# Mutating a minibinder against a GGDEF domain-containing protein

Target, from a Geodermatophilaceae GGDEF domain-containing protein: MGGTVRREDQAARADNRCMTSLLTETATTVPATLDTGLLPGPTELHARLTARLLEAGTRPGALVVVGLLRRDTGWPLAGSAITTVTALLAGALRGDDWLAREDHTEFAVLADGAPADADVLAARLAGVVTGAVTGIHACAGVVTLETGMTAHEAERRAVLCLDAARHRGPNTVVHYRGTR

Starting minibinder, 71 residues: MTKDESRERKSRKLLAMIRAVNAEPGGALTPDQLASVADYLAFLRRHGPDLYETSPTIAEVRRLHAEGAAR

This is the structural model for those sequences.
């Protein structure tokens, strides 16, 4: 495990521990820098999620999608705001969590653990954003990874949950409960 | 809805907002608005390059942003 995007990846346990104490290093391997373009994007998320789902039957995990809301203007968030949010999210992750920027104002996290652990993580992620960046709120959707689920289905469920969370209001977390 | 369809819808809304600002007497995009549009366009260029290069809506956002930034 180690490398650039995936590298630290990817790769190198012993190399990154000092940086990790400030930031959740391992899964994302992105340093807390000003350049938000270094996070994995939607293509990387799809590929990683596809691989992760092969292990869903033996290693419990979840997809958490955090969506940002800027209520009063409708304008896109400036890069400085995105950089700040990225640092806050990365700092709130556990060591094995993997972070991507799925869309302009949406972040995705792959996390190991029971469904309740994913709910706690999602609430923490939404809370650190909502409490720290003026005028920006966050919501989250959570999907438990299941045997036989495709990356497309996991992403679809996560988007549905995020949309429901946004309708309920800031700092809301919705976990997928349906069977279809 | 696909990612590109969602992005096109967001771009149409953004275009309408830019046009509304420019339509006001003395209207011009503020530095914060210019920075916001720049970051949005950079994201589209990196992660949705087909849409970024082919959408007439995004082409107009790019043009109006460049005009606002030049002022």
């Amino acid at each position: 495990m180690g490398g650039t995007v995936r590298r630290e990846d990817q790769a190198a346990r012993a190399d990154n521990r000092c940086m990790t104490s400030l930031l959740t290093e391992t899964a994302t391997t992105v340093p807390a820098t000003l350049d938000t373009g270094l996070l994995p994007g939607p293509t990387e998320l799809h590929a990683r999620l596809t691989a992760r789902l092969l292990e869903a039957g033996t290693r419990p995990g979840a997809l958490v999608v955090v969506g940002l809301l800027r209520r009063d203007t409708g304008w896109p968030l400036a890069g400085s705001a995105i950089t700040t949010v990225t640092a806050l999210l990365a700092g709130a992750l556990r060591g094995d969590d993997w972070l991507a920027r799925e869309d302009h104002t949406e972040f995705a996290v792959l996390a190991d653990g029971a469904p309740a652990d994913a709910d706690v993580l999602a609430a923490r992620l939404a809370g650190v954003v909502t409490g720290a960046v003026t005028g920006i709120h966050a919501c989250a959707g959570v999907v438990t990874l299941e045997t036989g689920m495709t990356a497309h289905e996991a992403e679809r469920r996560a988007v549905l949950c995020l949309d429901a969370a946004r309708h309920r209001g800031p700092n809301t977390v919705v976990h997928y409960r349906g069977t279809r | 809805m696909t990612k590109d369809e969602s992005r096109e819808r967001k771009s149409r809304k953004l275009l309408a907002m830019i046009r509304a600002v420019n339509a006001e007497p003395g209207g011009a995009l503020t530095p914060d608005q210019l920075a916001s549009v720049a970051d949005y366009l950079a994201f589209l260029r990196r992660h949705g390059p087909d849409l970024y290069e082919t959408s007439p809506t995004i082409a107009e956002v790019r043009r109006l942003h460049a005009e606002g930034a030049a002022r």

The site combined a target loop bearing Trp75 and Pro76 with a polar stretch from Arg101 to His104. Two binder helices met the loop with mostly nonpolar side chains and formed salt bridges with the polar stretch. All structures and binding effects described here were computed, not measured.

## V21W+H47Y

V21W+H47Y was predicted to bind worse than the starting design. Binder Val21, in helix 1, had touched target Trp75, while binder His47, in helix 2, had touched target Pro42. The variant could not be placed reliably. Larger rings may have crowded the interface, but neither mutation was tested alone.

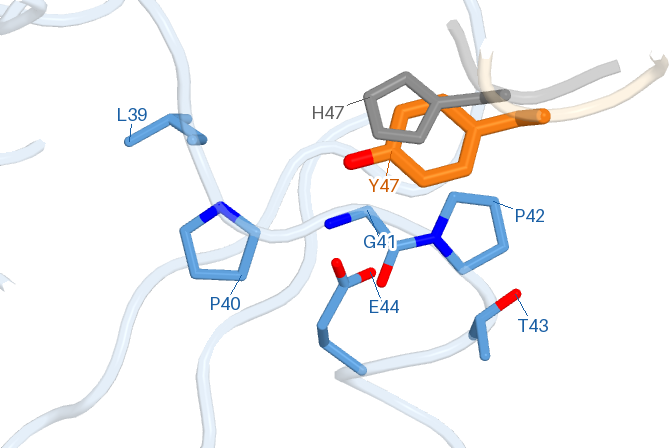
H47Y near target Gly41 and Pro42, with the old side chain gray, the new one orange and target residues blue. Throughout, dashed lines are the polar contacts of just the one model drawn; the text follows the consensus of the predictions, so the two can differ.

## S36Y

S36Y was predicted to impair binding relative to the start. In binder helix 2, Ser36 had rested against target Pro76 and hydrogen-bonded to its backbone. The variant's position was uncertain, but tyrosine was plausibly too bulky so close to the loop.

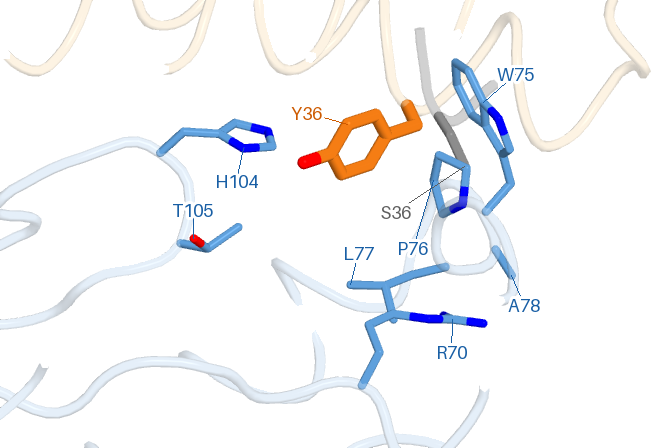
S36Y beside target Trp75, Pro76 and Ala78.

## R7N+Y40K

The predicted effect of R7N+Y40K on the starting design was strongly negative. Binder Arg7 had formed a salt bridge with target Asp103, and binder Tyr40 had lain against target Pro76 and His104. No dependable model of the complex emerged; losing the charge, the ring or both could have mattered.

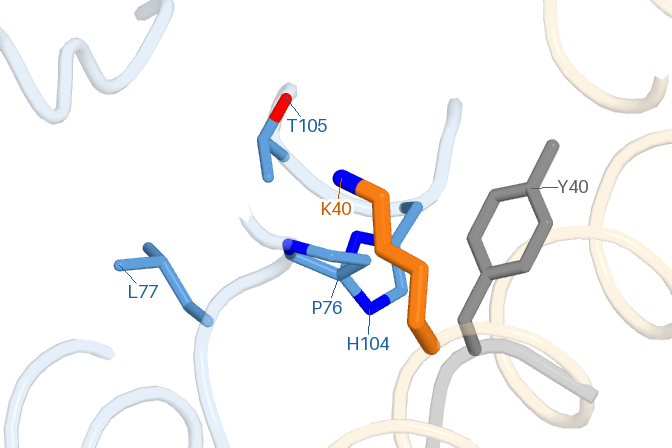
Y40K, laid onto the earlier design's pose, near target Pro76 and His104.

## Y40M

Y40M alone was predicted to bind far worse than the start. Although the new contacts were uncertain, this suggested that a flexible hydrophobic chain could not replace tyrosine against target Pro76 and His104.

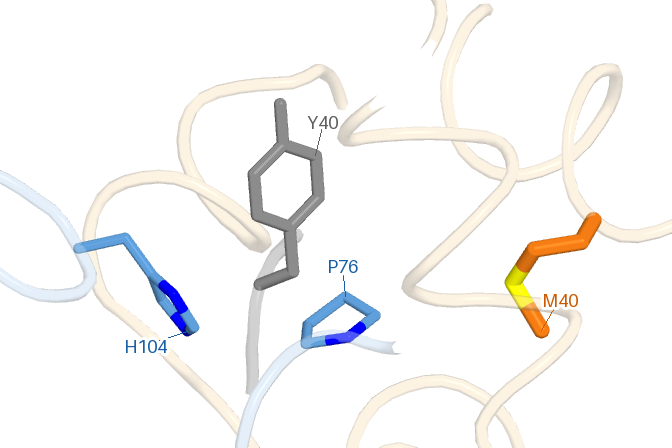
Y40M, superimposed on the earlier pose, with target Pro76 and His104.

## S6R+M17K

S6R+M17K was predicted to improve binding and became the best design so far. In binder helix 1, Ser6 had made no lasting contact. Arg6 reached target Asp103 and Glu106 through salt bridges and touched Val159, though it also approached the target's like-charged Arg166. Binder Lys17 kept methionine's contacts with target Gly74 and Trp75.

Elsewhere, binder Lys3 traded packing against target Glu102 for contact with Pro42 and a salt bridge to Glu155, while binder Asp39 lost its bridge to target Arg101. Positive charge facing an acidic patch was a plausible benefit, but the two mutations' contributions could not be separated.

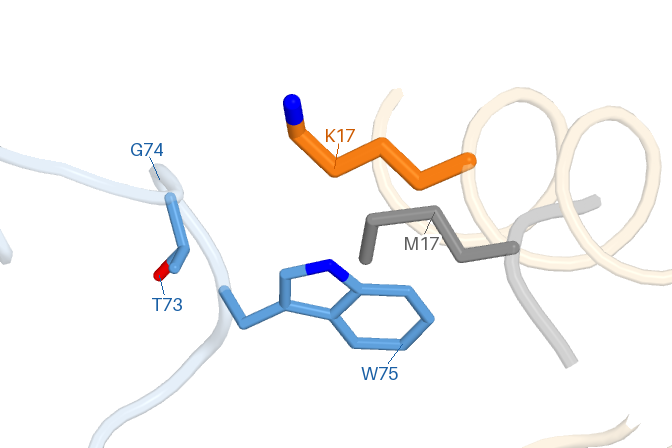
M17K alongside target Thr73, Gly74 and Trp75.

## F43L

Added to S6R+M17K, F43L was predicted to diminish binding. Like phenylalanine, leucine at this helix 2 position touched target Arg101, Asp103 and His104, though perhaps less fully. Binder Arg6 lost its bridge to target Asp103, and binder Asp39 its contact with target Ala78. New contacts from binder Arg46 and His47 to target Gly37 and Gly41 apparently did not compensate.

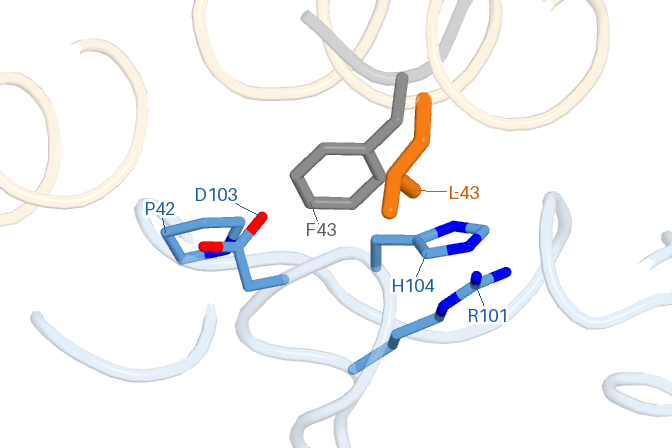
F43L facing target Arg101, Asp103 and His104.

## K10G+Y40F

K10G+Y40F was predicted to bind much worse than the best design so far. Binder Lys10 had paired with target Glu106, close to Arg166. Glycine removed that charge and may have loosened helix 1, while phenylalanine removed the hydroxyl of binder Tyr40. With two mutations and no trustworthy placement, the cause remained open.

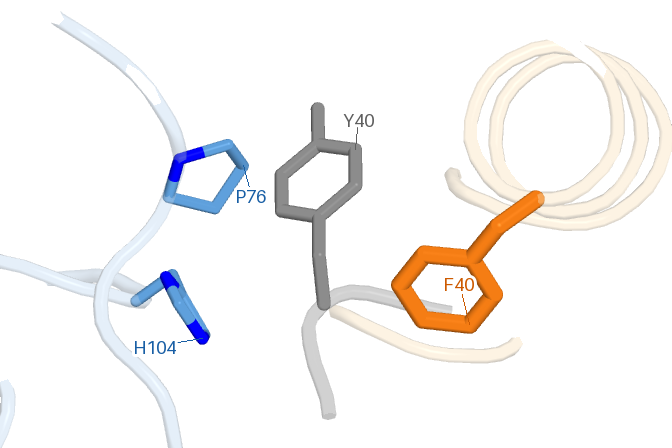
Y40F, overlaid on the earlier pose, beside target Pro76 and His104.

## R6D+Y40T

R6D+Y40T was predicted to impair binding severely. The complex was not modelled with confidence, but aspartate would be expected to repel target Asp103 and Glu106, the former partners of binder Arg6. Threonine was also probably too short to cover target Pro76 and His104.

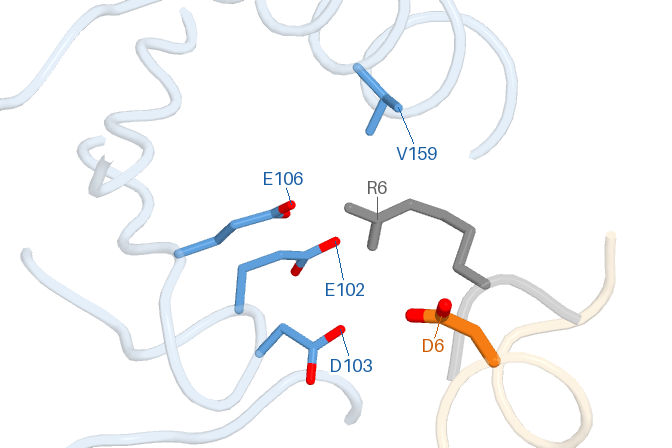
R6D near target Asp103, Glu106 and Val159.

## L14K

L14K was predicted to leave binding about the same and was not kept. In binder helix 1, Leu14 had touched target Trp75 and Pro76. Lysine retained only Pro76, presumably through its hydrocarbon stem. Binder Lys3 and Asp39 also lost contact with target Pro42 and Ala78, respectively, at no evident cost.

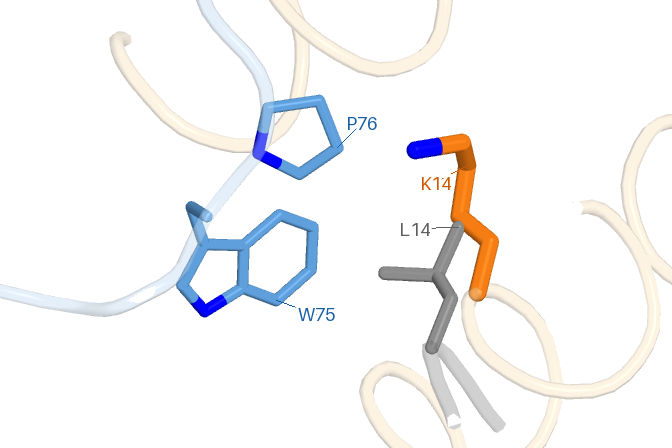
L14K next to target Trp75 and Pro76.

## F43H

For F43H, the predicted effect was large and negative. The variant had no reliable bound arrangement. Histidine's smaller, more polar ring may have been a poor substitute for phenylalanine's broad face against target Arg101, Asp103 and His104.

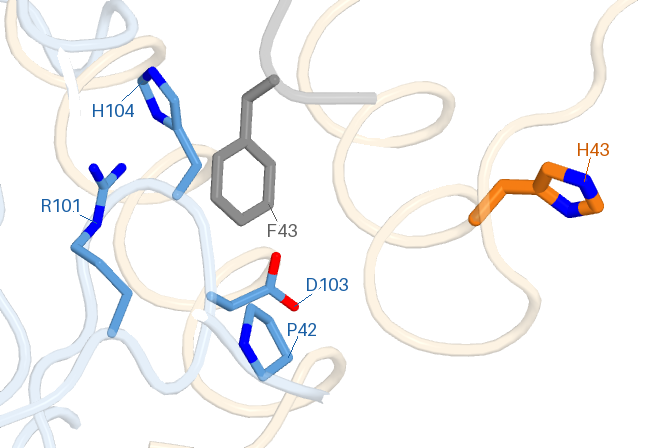
F43H, placed on the earlier pose, among target Arg101, Asp103 and His104.

## F43W

F43W had a roughly neutral predicted effect, so the binder kept Phe43. Tryptophan still met target Asp103 and His104 but exchanged Arg101 for Glu102, and binder Lys3 lost contact with target Pro42. Together with leucine and histidine, this pointed to a preference for a large, mostly nonpolar ring.

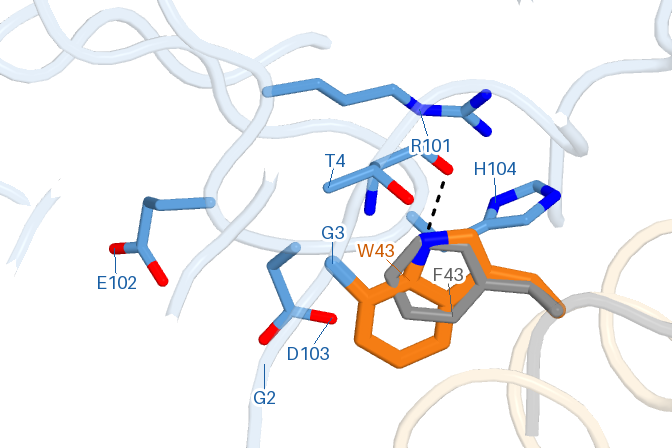
F43W with target Arg101, Glu102, Asp103 and His104.

## S36G

S36G was predicted to boost binding and joined S6R+M17K in the best design so far. Glycine gave up serine's hydrogen bond and only grazed target Pro76, Leu77, Ala78 and His104. However, binder Lys17 gained a hydrogen bond to the backbone of target Thr73, and binder Asp32 and Asp39 formed salt bridges with target Arg70 and Arg101, respectively. Removing the side chain may have let the binder settle closer, which would also fit the tyrosine result.

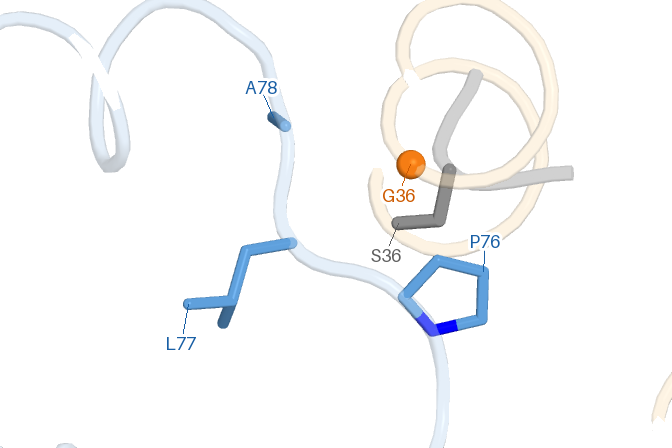
S36G opposite target Pro76, Leu77 and Ala78.

## D39E

With D39E added, the design was predicted to bind better, and the mutation was carried forward. In binder helix 2, Glu39 preserved aspartate's salt bridge to target Arg101 and its contacts with Ala78 and Gly79. Packing against target His104 replaced a hydrogen bond to it. The extra methylene may have provided that surface while keeping the charge within reach.

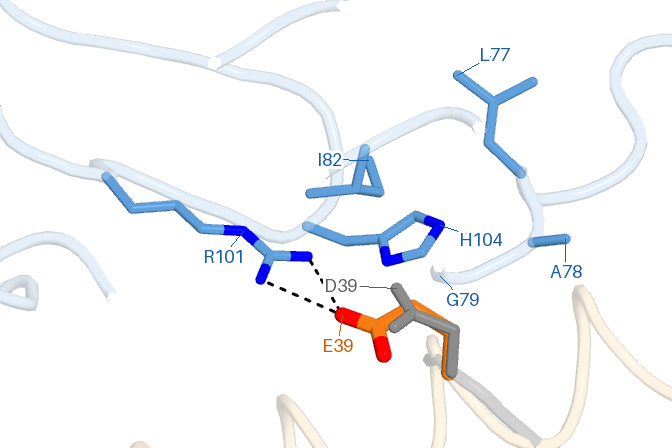
D39E amid target Ala78, Gly79, Arg101 and His104.

## Q33L

Q33L was predicted to bind worse than the best design so far, which now included D39E. Both side chains at this helix 2 position touched target Trp75, so the contacts did not explain the difference.

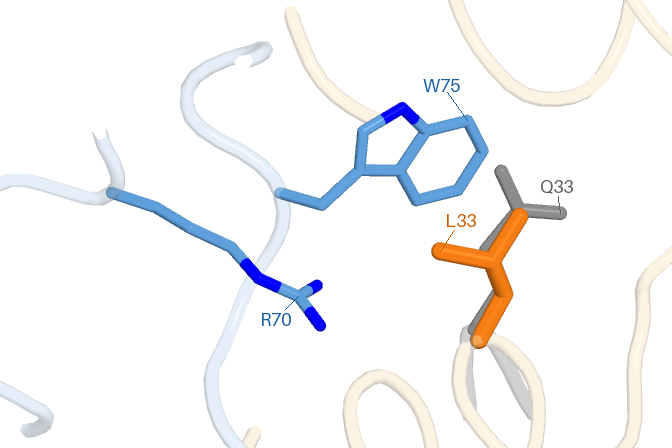
Q33L near target Arg70 and Trp75.

## L14E

L14E was predicted to diminish binding sharply. Like lysine earlier, glutamate kept contact with target Pro76 and lost Trp75, so charge seemed a likelier cause than packing. Binder Lys10 lost its bridges to target Asp103 and Glu106, perhaps diverted by the new acid one helical turn away. Binder Lys17 gained a hydrogen bond to the backbone of target Gly74, and binder Arg6 no longer lay near target Arg166, but these changes apparently fell short.

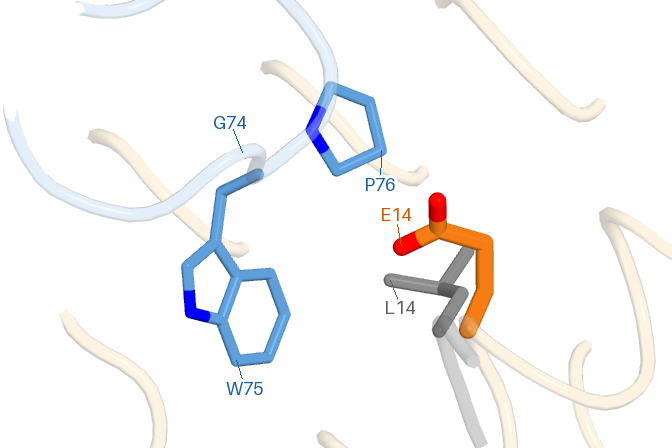
L14E beside target Gly74, Trp75 and Pro76.

## D32E

Predicted binding was essentially unchanged by D32E, which was not retained. Either acid at this helix 2 position formed a salt bridge with target Arg70, suggesting that length mattered little.

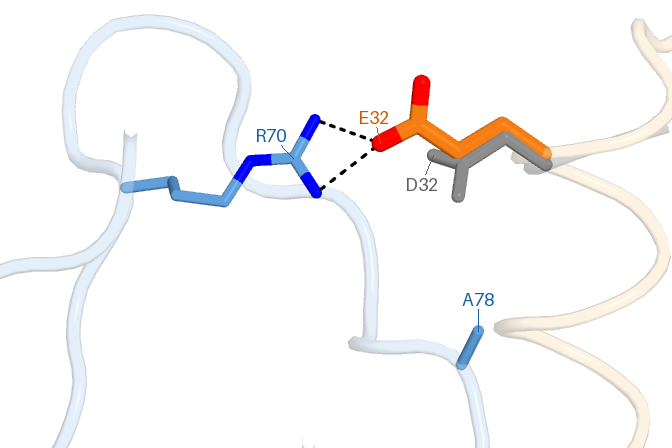
D32E with target Arg70 and Ala78.

## R6F+R7Y

The predicted effect of R6F+R7Y was negative. Both new rings touched target Asp103, and binder Tyr7 hydrogen-bonded to it, but the arginines' salt bridges were gone. Binder Lys3 and Lys10 also lost bridges to target Glu155 and Glu106, and binder Lys17 lost its hydrogen bond to target Thr73. Aromatic contact seemed a poor exchange for charge pairing, though neither mutation could be singled out.

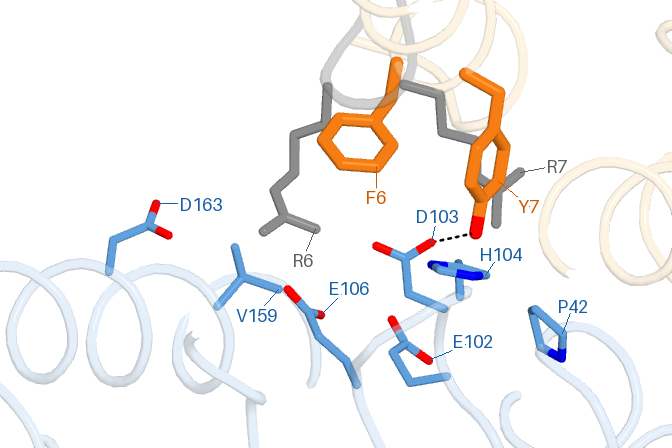
R6F+R7Y facing target Asp103, Glu106 and Val159.

## The final design: S6R+M17K+S36G+D39E

The best design overall was predicted to bind far better than the start, with a confidently modelled interface.

Final sequence: MTKDERRERKSRKLLAKIRAVNAEPGGALTPDQLAGVAEYLAFLRRHGPDLYETSPTIAEVRRLHAEGAAR

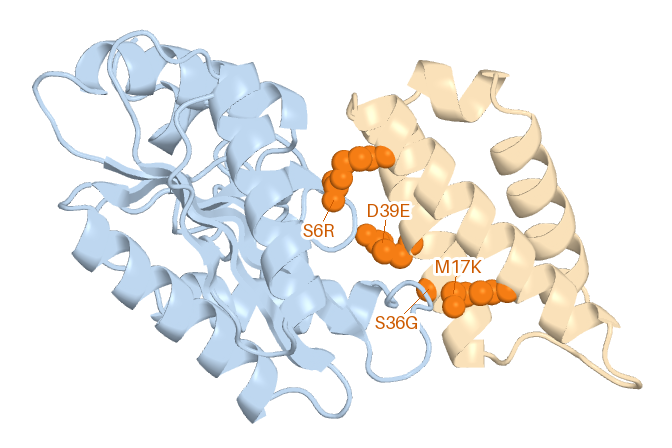
The whole final complex, with the target pale blue, the binder pale orange and side chains that differ from the start as orange spheres.

## What this target wants from a binder

The predictions favored a positively charged face on binder helix 1, where Lys3, Arg6, Arg7 and Lys10 met target Glu102, Asp103, Glu106 and Glu155. Target Trp75 was surrounded by binder Leu14, Lys17, Ile18, Val21, Leu29, Gln33 and Val37.

On binder helix 2, they favored glycine at 36, glutamate at 39 and phenylalanine or tryptophan at 43, and accepted either acid at 32. They also favored keeping Tyr40: every variant lacking it was predicted to bind far worse, although only Y40M isolated that position.

The predictions argued against bulk at binder position 36, an acid at 14, leucine at 33, and leucine or histidine at 43. On the weaker evidence of paired mutations, they also discouraged enlarging positions 21 and 47 together or stripping positive charge from helix 1.